# Fitting a nanobody to the helices and loops of a DUF6894 protein

A protein rich in both oily and acidic side chains poses a chemical problem: a binder must shield nonpolar surface from water without burying charges that have no partner. The target here, a DUF6894 domain-containing protein from Microvirga, had that mixture.

Target sequence: MRCFFHLVSNHDEIIDNAGIEVQDLESAKAQAQTAIEELRAEIGTEAHDWSGWRLEIVCPLGTLLHSVQLTQSIH

Starting nanobody: QVQLVEYGGGSVQAGGYLRLSCVASGSISSFAYIGWYRQAPGKERELVASIVGRDDIDYADSVKGRFTISRDNAKNTVYLQMNSLKPEDTAVYYCAAFELVLPFTFYWGQGTQVTVSS

Here is the predicted structure of the unmutated complex.
Amino acid sequence: MRCFFHLVSNHDEIIDNAGIEVQDLESAKAQAQTAIEELRAEIGTEAHDWSGWRLEIVCPLGTLLHSVQLTQSIH
Amino acid sequence: QVQLVEYGGGSVQAGGYLRLSCVASGSISSFAYIGWYRQAPGKERELVASIVGRDDIDYADSVKGRFTISRDNAKNTVYLQMNSLKPEDTAVYYCAAFELVLPFTFYWGQGTQVTVSS
Repeated sequence: MRCFFHLVSNHDEIIDNAGIEVQDLESAKAQAQTAIEELRAEIGTEAHDWSGWRLEIVCPLGTLLHSVQLTQSIH
Repeated sequence: QVQLVEYGGGSVQAGGYLRLSCVASGSISSFAYIGWYRQAPGKERELVASIVGRDDIDYADSVKGRFTISRDNAKNTVYLQMNSLKPEDTAVYYCAAFELVLPFTFYWGQGTQVTVSS
């Protein structure tokens, strides 16, 4: 199945116009999680304020399949 | 694949100014994240300044008010204006970018040396 990964906030968006073929939605979620983890690891714990940003997985018809906040509460 | 090359490093006296440039081999308008990092000898790499999306900018506390990040999408170039330089700013400066295209990875430049002498 083809999925698109958009990085969005209330004020801005980076649109994935190419997309990627994945086996299923769980595979798409795993790739999104990997991208988020790599982004956090390289930026570090004093990272840029990602509040309000999310990674959205979208089908070719424009349906939102999944959304992940880039910020996670960590104690 | 995107290549990043830093320019503008050098030696200056404390209180001096330098402007770094990071030139990309492709369009920077699609980058989800662009950042400047630095690493001094014997220390861990640290974030200096970043842009998320088009204009969501942040700075490390140690450089706020002295350093300014900016970009020129027409030239595929990211800048770091460094004012009021201190010996503590001595490091290799790297630019980095993240693009939402497989393999979802960061691209790093080779770095440019900045040396601030008292």

All structures and outcomes below were computed, and none was confirmed by experiment. Each step altered the reference, meaning the best design so far, in its binding loops (CDR1, CDR2 and CDR3). Substitutions were carried forward only where stated.

## Aromatic residues in CDR1 and CDR3

Step 1 introduced Y to D at position 33, and the result was a decline in predicted binding. Neither the starting nanobody nor this CDR1 variant could be placed reliably on the target, so contacts offered no explanation.

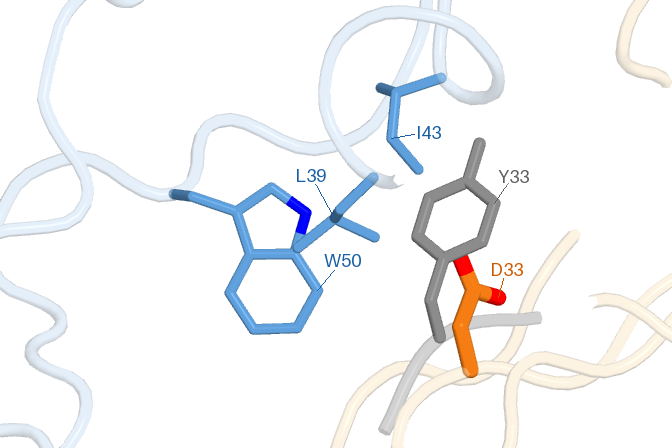
Y to D at position 33, with the old side chain in gray, the new one in orange and target L39, I43 and W50 in blue. Dashes in these pictures mark polar contacts in a single prediction; the text counts only contacts that most of the models share.

In step 2, F to I at position 104 pushed predicted binding sharply upward and gave a new reference. The nanobody now had a well-defined pose, with I104 of CDR3 against the target's helical A35 and L39. A compact, branched side chain probably fitted this nonpolar patch better than a ring.

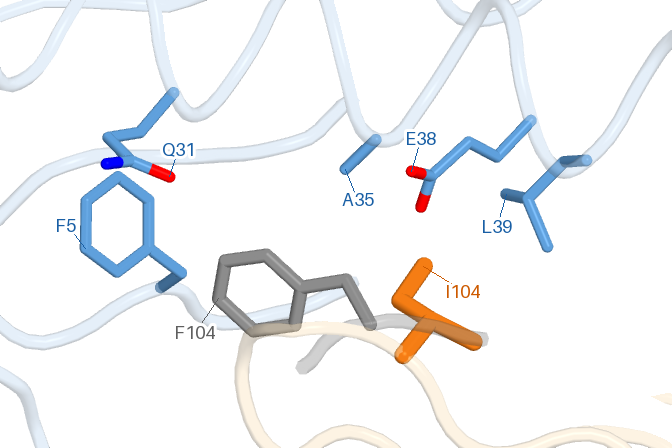
F to I at position 104, near target A35, E38 and L39.

## CDR2 and the flank of CDR3

The step 3 variant, with G to R at position 53 and D to W at position 56, was predicted to grip far less tightly. In the reference, G53 had grazed target D12 and I14, while D56 hydrogen-bonded to target H48 and W53. The variant had no dependable pose. Crowding or lost hydrogen bonds could have been responsible, but the substitutions were not tested separately.

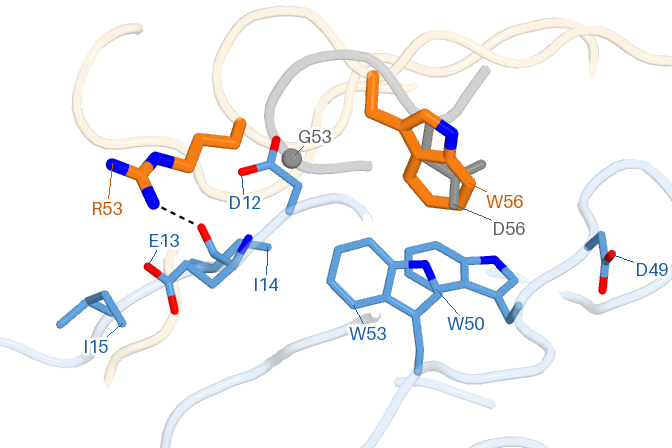
G to R at position 53 and D to W at position 56, near target D12, I14 and W53.

Step 4 paired D to E at position 58 with F to V at position 106, a favorable change in the prediction, and both were kept. The longer E58 retained contact with target H48 and a hydrogen bond to the backbone of target D49, and now also leaned on D49 despite their like charges. V106 touched target E42 and I43, giving up the ring's contacts with E38 and L39. Binder W108 reached target I43, while some packing elsewhere disappeared. Neither substitution could be credited alone.

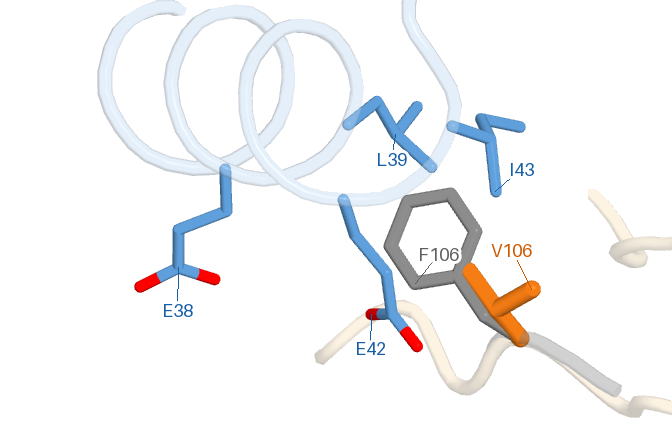
F to V at position 106, near target E38, L39, E42 and I43.

## The middle of CDR3 and the CDR2 turn

Introducing P to I at position 103 in step 5 weakened predicted binding. Proline had made no consistent contact, whereas isoleucine reached target F5, Q31 and A35, and binder F98 and I104 gained packing too. However, neighboring L102 lost target F5 and Q31, suggesting that the two side chains competed for one patch.

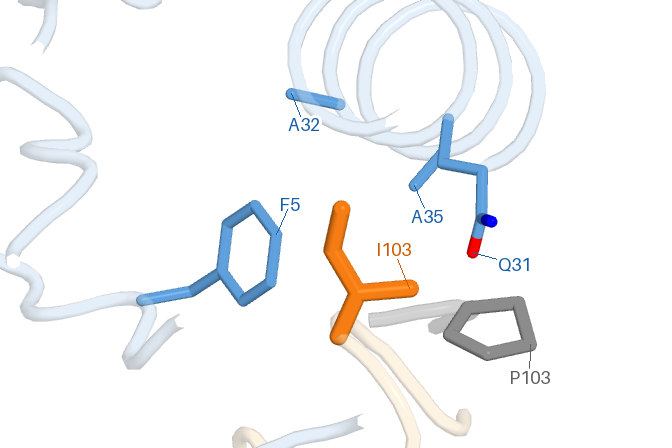
P to I at position 103, near target F5, Q31 and A35, with the old binder overlaid on the new pose.

In step 6, R to Y at position 54 pushed computed binding downward. Arginine had formed a salt bridge with target D12 and a hydrogen bond to the backbone of target H11. Neutral tyrosine kept only a backbone hydrogen bond to D12, and binder W108 lost target I43. Any of these losses might have contributed.

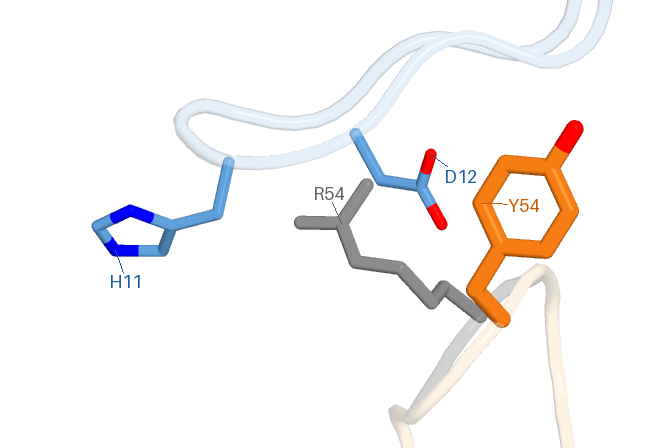
R to Y at position 54, near target H11 and D12.

With V to S at position 52 and G to M at position 53, the step 7 nanobody was expected to hold on much more weakly. V52 had nestled among target H48, W50 and W53, but the variant could not be reliably positioned. Polar serine may have suited those rings poorly, or methionine may have lacked room where glycine had fitted.

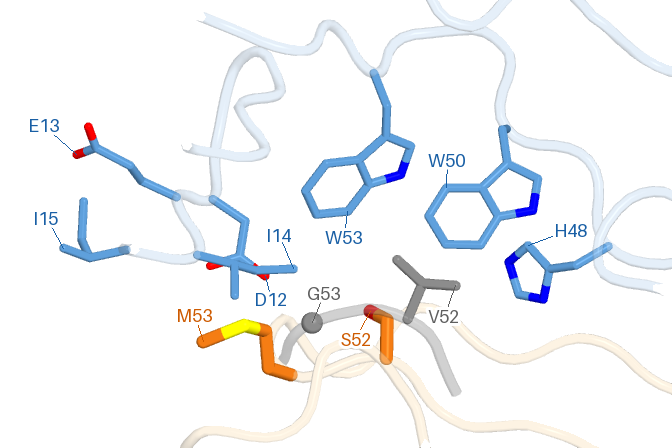
V to S at position 52 and G to M at position 53, overlaid on the earlier pose near target I14, H48, W50 and W53.

Step 8 combined L to K at position 102 with P to I at position 103, and the favorable prediction made this the reference. L102 had covered target F5, I20 and Q31, whereas lysine only brushed I20. I103 took over that patch and extended to target A32 and A35, while binder F98 gained target L7 and W50.

Only the lysine separated this design from step 5. Its preference for water plausibly left the patch free for isoleucine, although it was never tried without that neighbor.

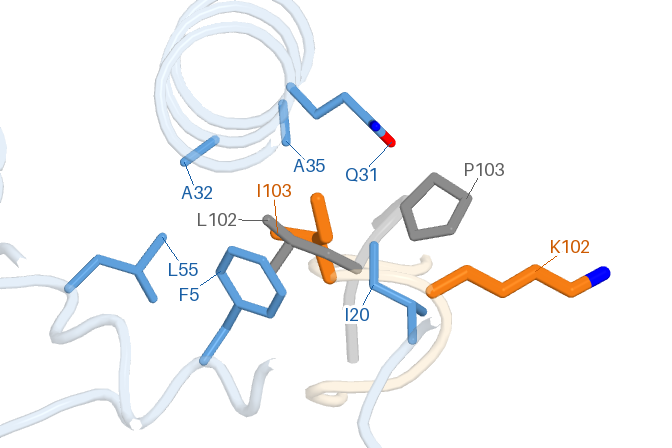
L to K at position 102 and P to I at position 103, near target F5, I20 and Q31, with the old binder overlaid on the new pose.

Step 9 introduced I to L at position 103 and brought no real shift in predicted binding, so isoleucine stayed. Leucine met the same target residues, suggesting that either branching pattern could fill the space.

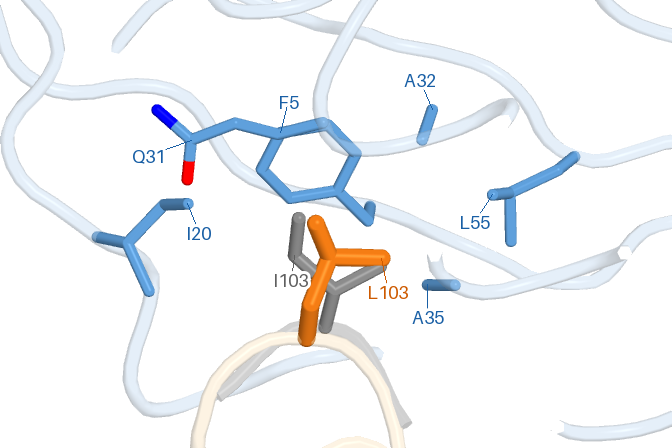
I to L at position 103, near target F5, I20, A32 and A35.

## Around target W50 and H48

In step 10, Y to N at position 33 and F to N at position 98 drove modelled binding steeply downward. Both rings had rested on target W50, with Y33 also covering target I43 and F98 covering target L7 and L39. No trustworthy pose remained, probably because small polar amides could not replace that hydrophobic surface.

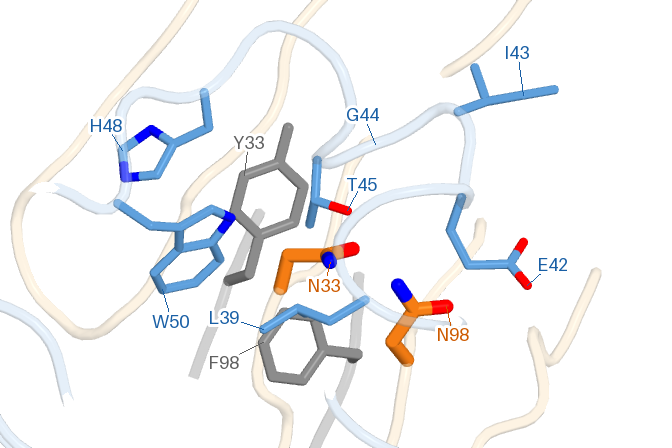
Y to N at position 33 and F to N at position 98, near target L39, I43 and W50.

The step 11 variant, carrying Y to W at position 33 and E to N at position 58, had a far weaker predicted grip. W33 kept target I43 and W50 and added H48, while N58 hydrogen-bonded to the target backbone at A47 instead of D49. The pose shifted, separating framework Y37 from target I43 and bringing binder D55 near the similarly negative target D12. The larger ring may have forced that movement.

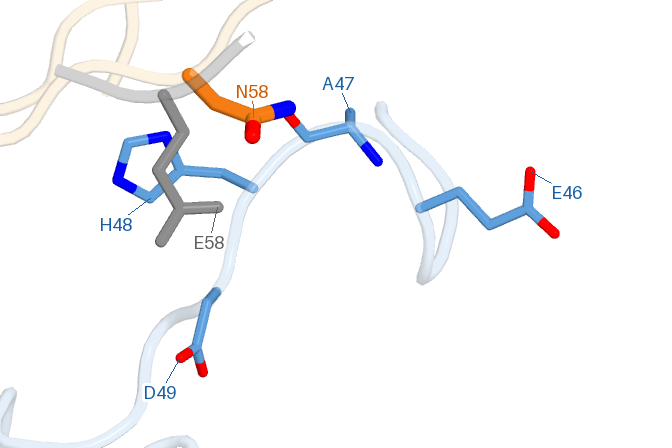
E to N at position 58, near target A47, H48 and D49.

## From the target's D12 loop to its helix

Step 12 revisited R to Y at position 54 with essentially no predicted effect, and arginine stayed. The salt bridge to target D12 vanished, as did binder D56's hydrogen bond to target W53. Read alongside step 6, this suggested that arginine's value depended on the surrounding design. Here it already lacked its earlier bond to target H11.

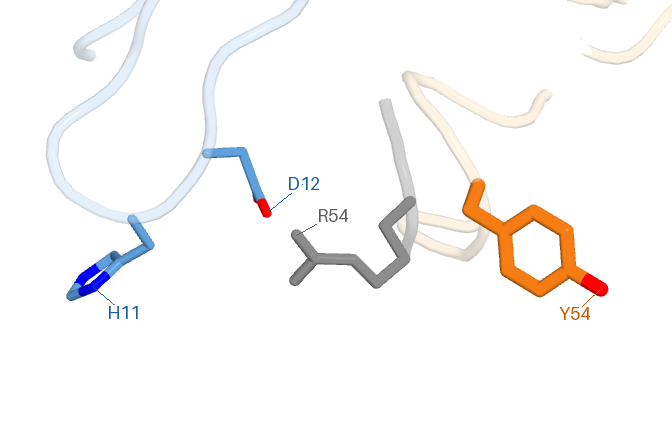
R to Y at position 54, beside target H11 and D12.

Introducing I to W at position 104 in step 13 produced a large decline in predicted binding. Tryptophan kept target A35 but exchanged L39 for F5. Binder F98 lost target L7 and W50, and binder D55 approached target D12. Like the original phenylalanine, this ring seemed too bulky for the spot.

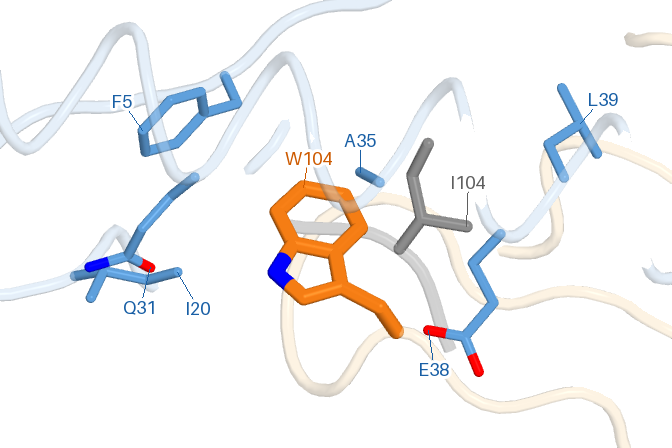
I to W at position 104, near target F5, A35 and L39.

## Contacts along the target's loops

In step 14, V to A at position 52 and E to N at position 58 moved predicted binding almost nowhere, leaving the reference unchanged. Alanine still touched target H48, W50 and W53. Asparagine kept the bond to target D49's backbone, removed the like-charge pairing and hydrogen-bonded to target H48 as binder D56 let go of it. This tolerance pointed toward W33 as the likelier problem in step 11, without proving it.

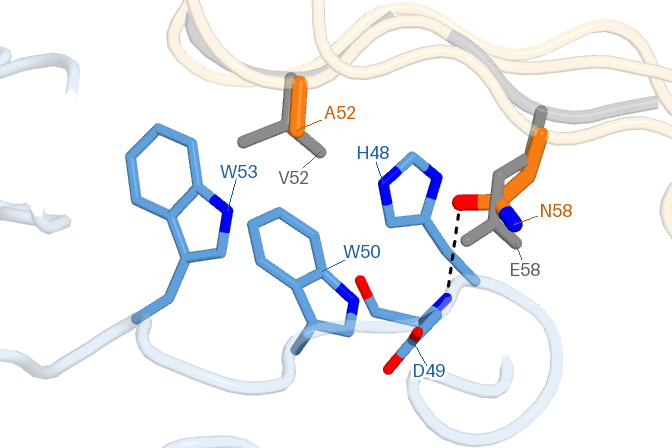
V to A at position 52 and E to N at position 58, near target H48, D49, W50 and W53.

The step 15 nanobody, with D to S at position 56 and L to I at position 100, was predicted to grip less tightly. The shorter serine lost aspartate's hydrogen bonds to target H48 and W53. Isoleucine retained target L7, I14 and D16 but missed H6. Either loss could have mattered.

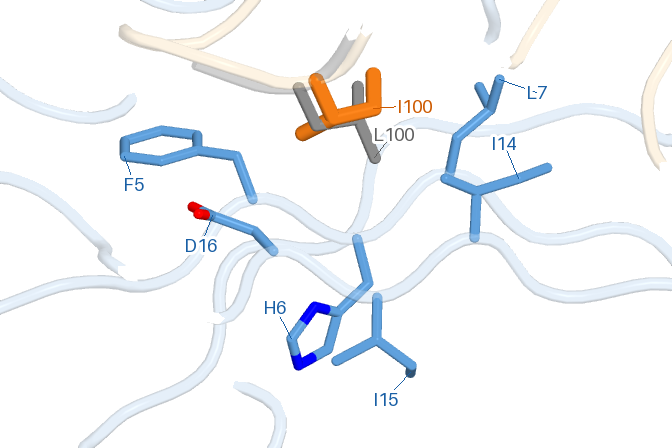
L to I at position 100, near target H6, L7, I14 and D16.

## CDR3 along the target's helix

Step 16, V to A at position 106, was strongly unfavorable in the prediction. Both side chains touched target E42, so local contacts did not explain the size of the drop. Binder F98 lost target L7 and binder D55 neared target D12, hinting at a wider rearrangement.

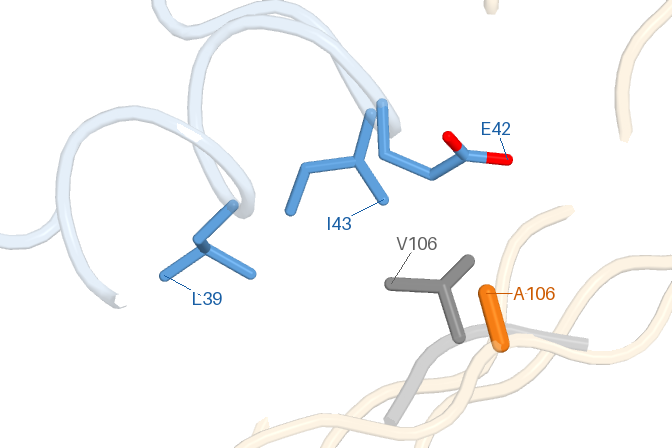
V to A at position 106, near target L39, E42 and I43.

Step 17 introduced F to Y at position 98 and I to M at position 103, and predicted binding fell sharply. Y98 kept target L39 but lost L7 and W50, M103 made no lasting contact, and binder Y37 parted from target I43. A hydroxyl in an oily environment or methionine's flexibility could have been the cause.

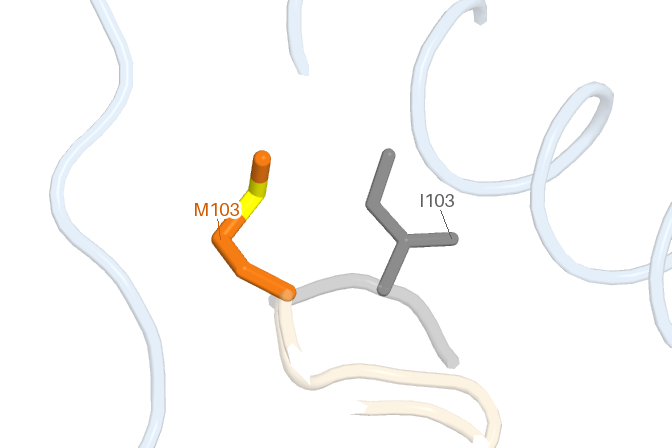
I to M at position 103, with the old binder overlaid on the new pose and no target residue close enough to draw.

## What this target wants from a binder

The best design was the step 8 reference, predicted to bind far better than the start. It carried D to E at position 58, L to K at 102, P to I at 103, F to I at 104 and F to V at 106.

Final nanobody: QVQLVEYGGGSVQAGGYLRLSCVASGSISSFAYIGWYRQAPGKERELVASIVGRDDIEYADSVKGRFTISRDNAKNTVYLQMNSLKPEDTAVYYCAAFELVKIITVYWGQGTQVTVSS

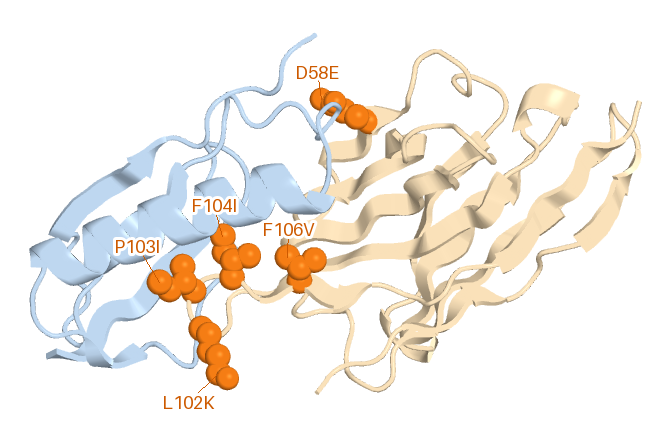
The final complex, with the target in pale blue, the binder in pale orange and side chains that differ from the start as orange spheres.

The predictions favored medium-sized, branched hydrophobic residues in CDR3: isoleucine at 104 against target A35 and L39, valine at 106 beside target E42, and isoleucine or leucine at 103 over target F5 and I20, accompanied by lysine at 102. Binder Y33 and F98 supplied aromatic packing around target W50, and binder L100 covered target L7 and I14.

Around that core, the favored designs kept a small nonpolar residue at 52, glycine at 53 and hydrogen bonds from binder D56 and framework Y37, R45 and W108. Position 58 appeared more forgiving, and arginine at 54 helped in only one setting.

The predictions argued against rings at 104, alanine at 106 and isoleucine at 103 beside leucine at 102. They also disfavored the combinations that replaced Y33 or F98 or added bulk at 53. Several of the poorest variants brought binder D55 close to target D12, making that meeting of negative charges a warning sign, though not a demonstrated cause.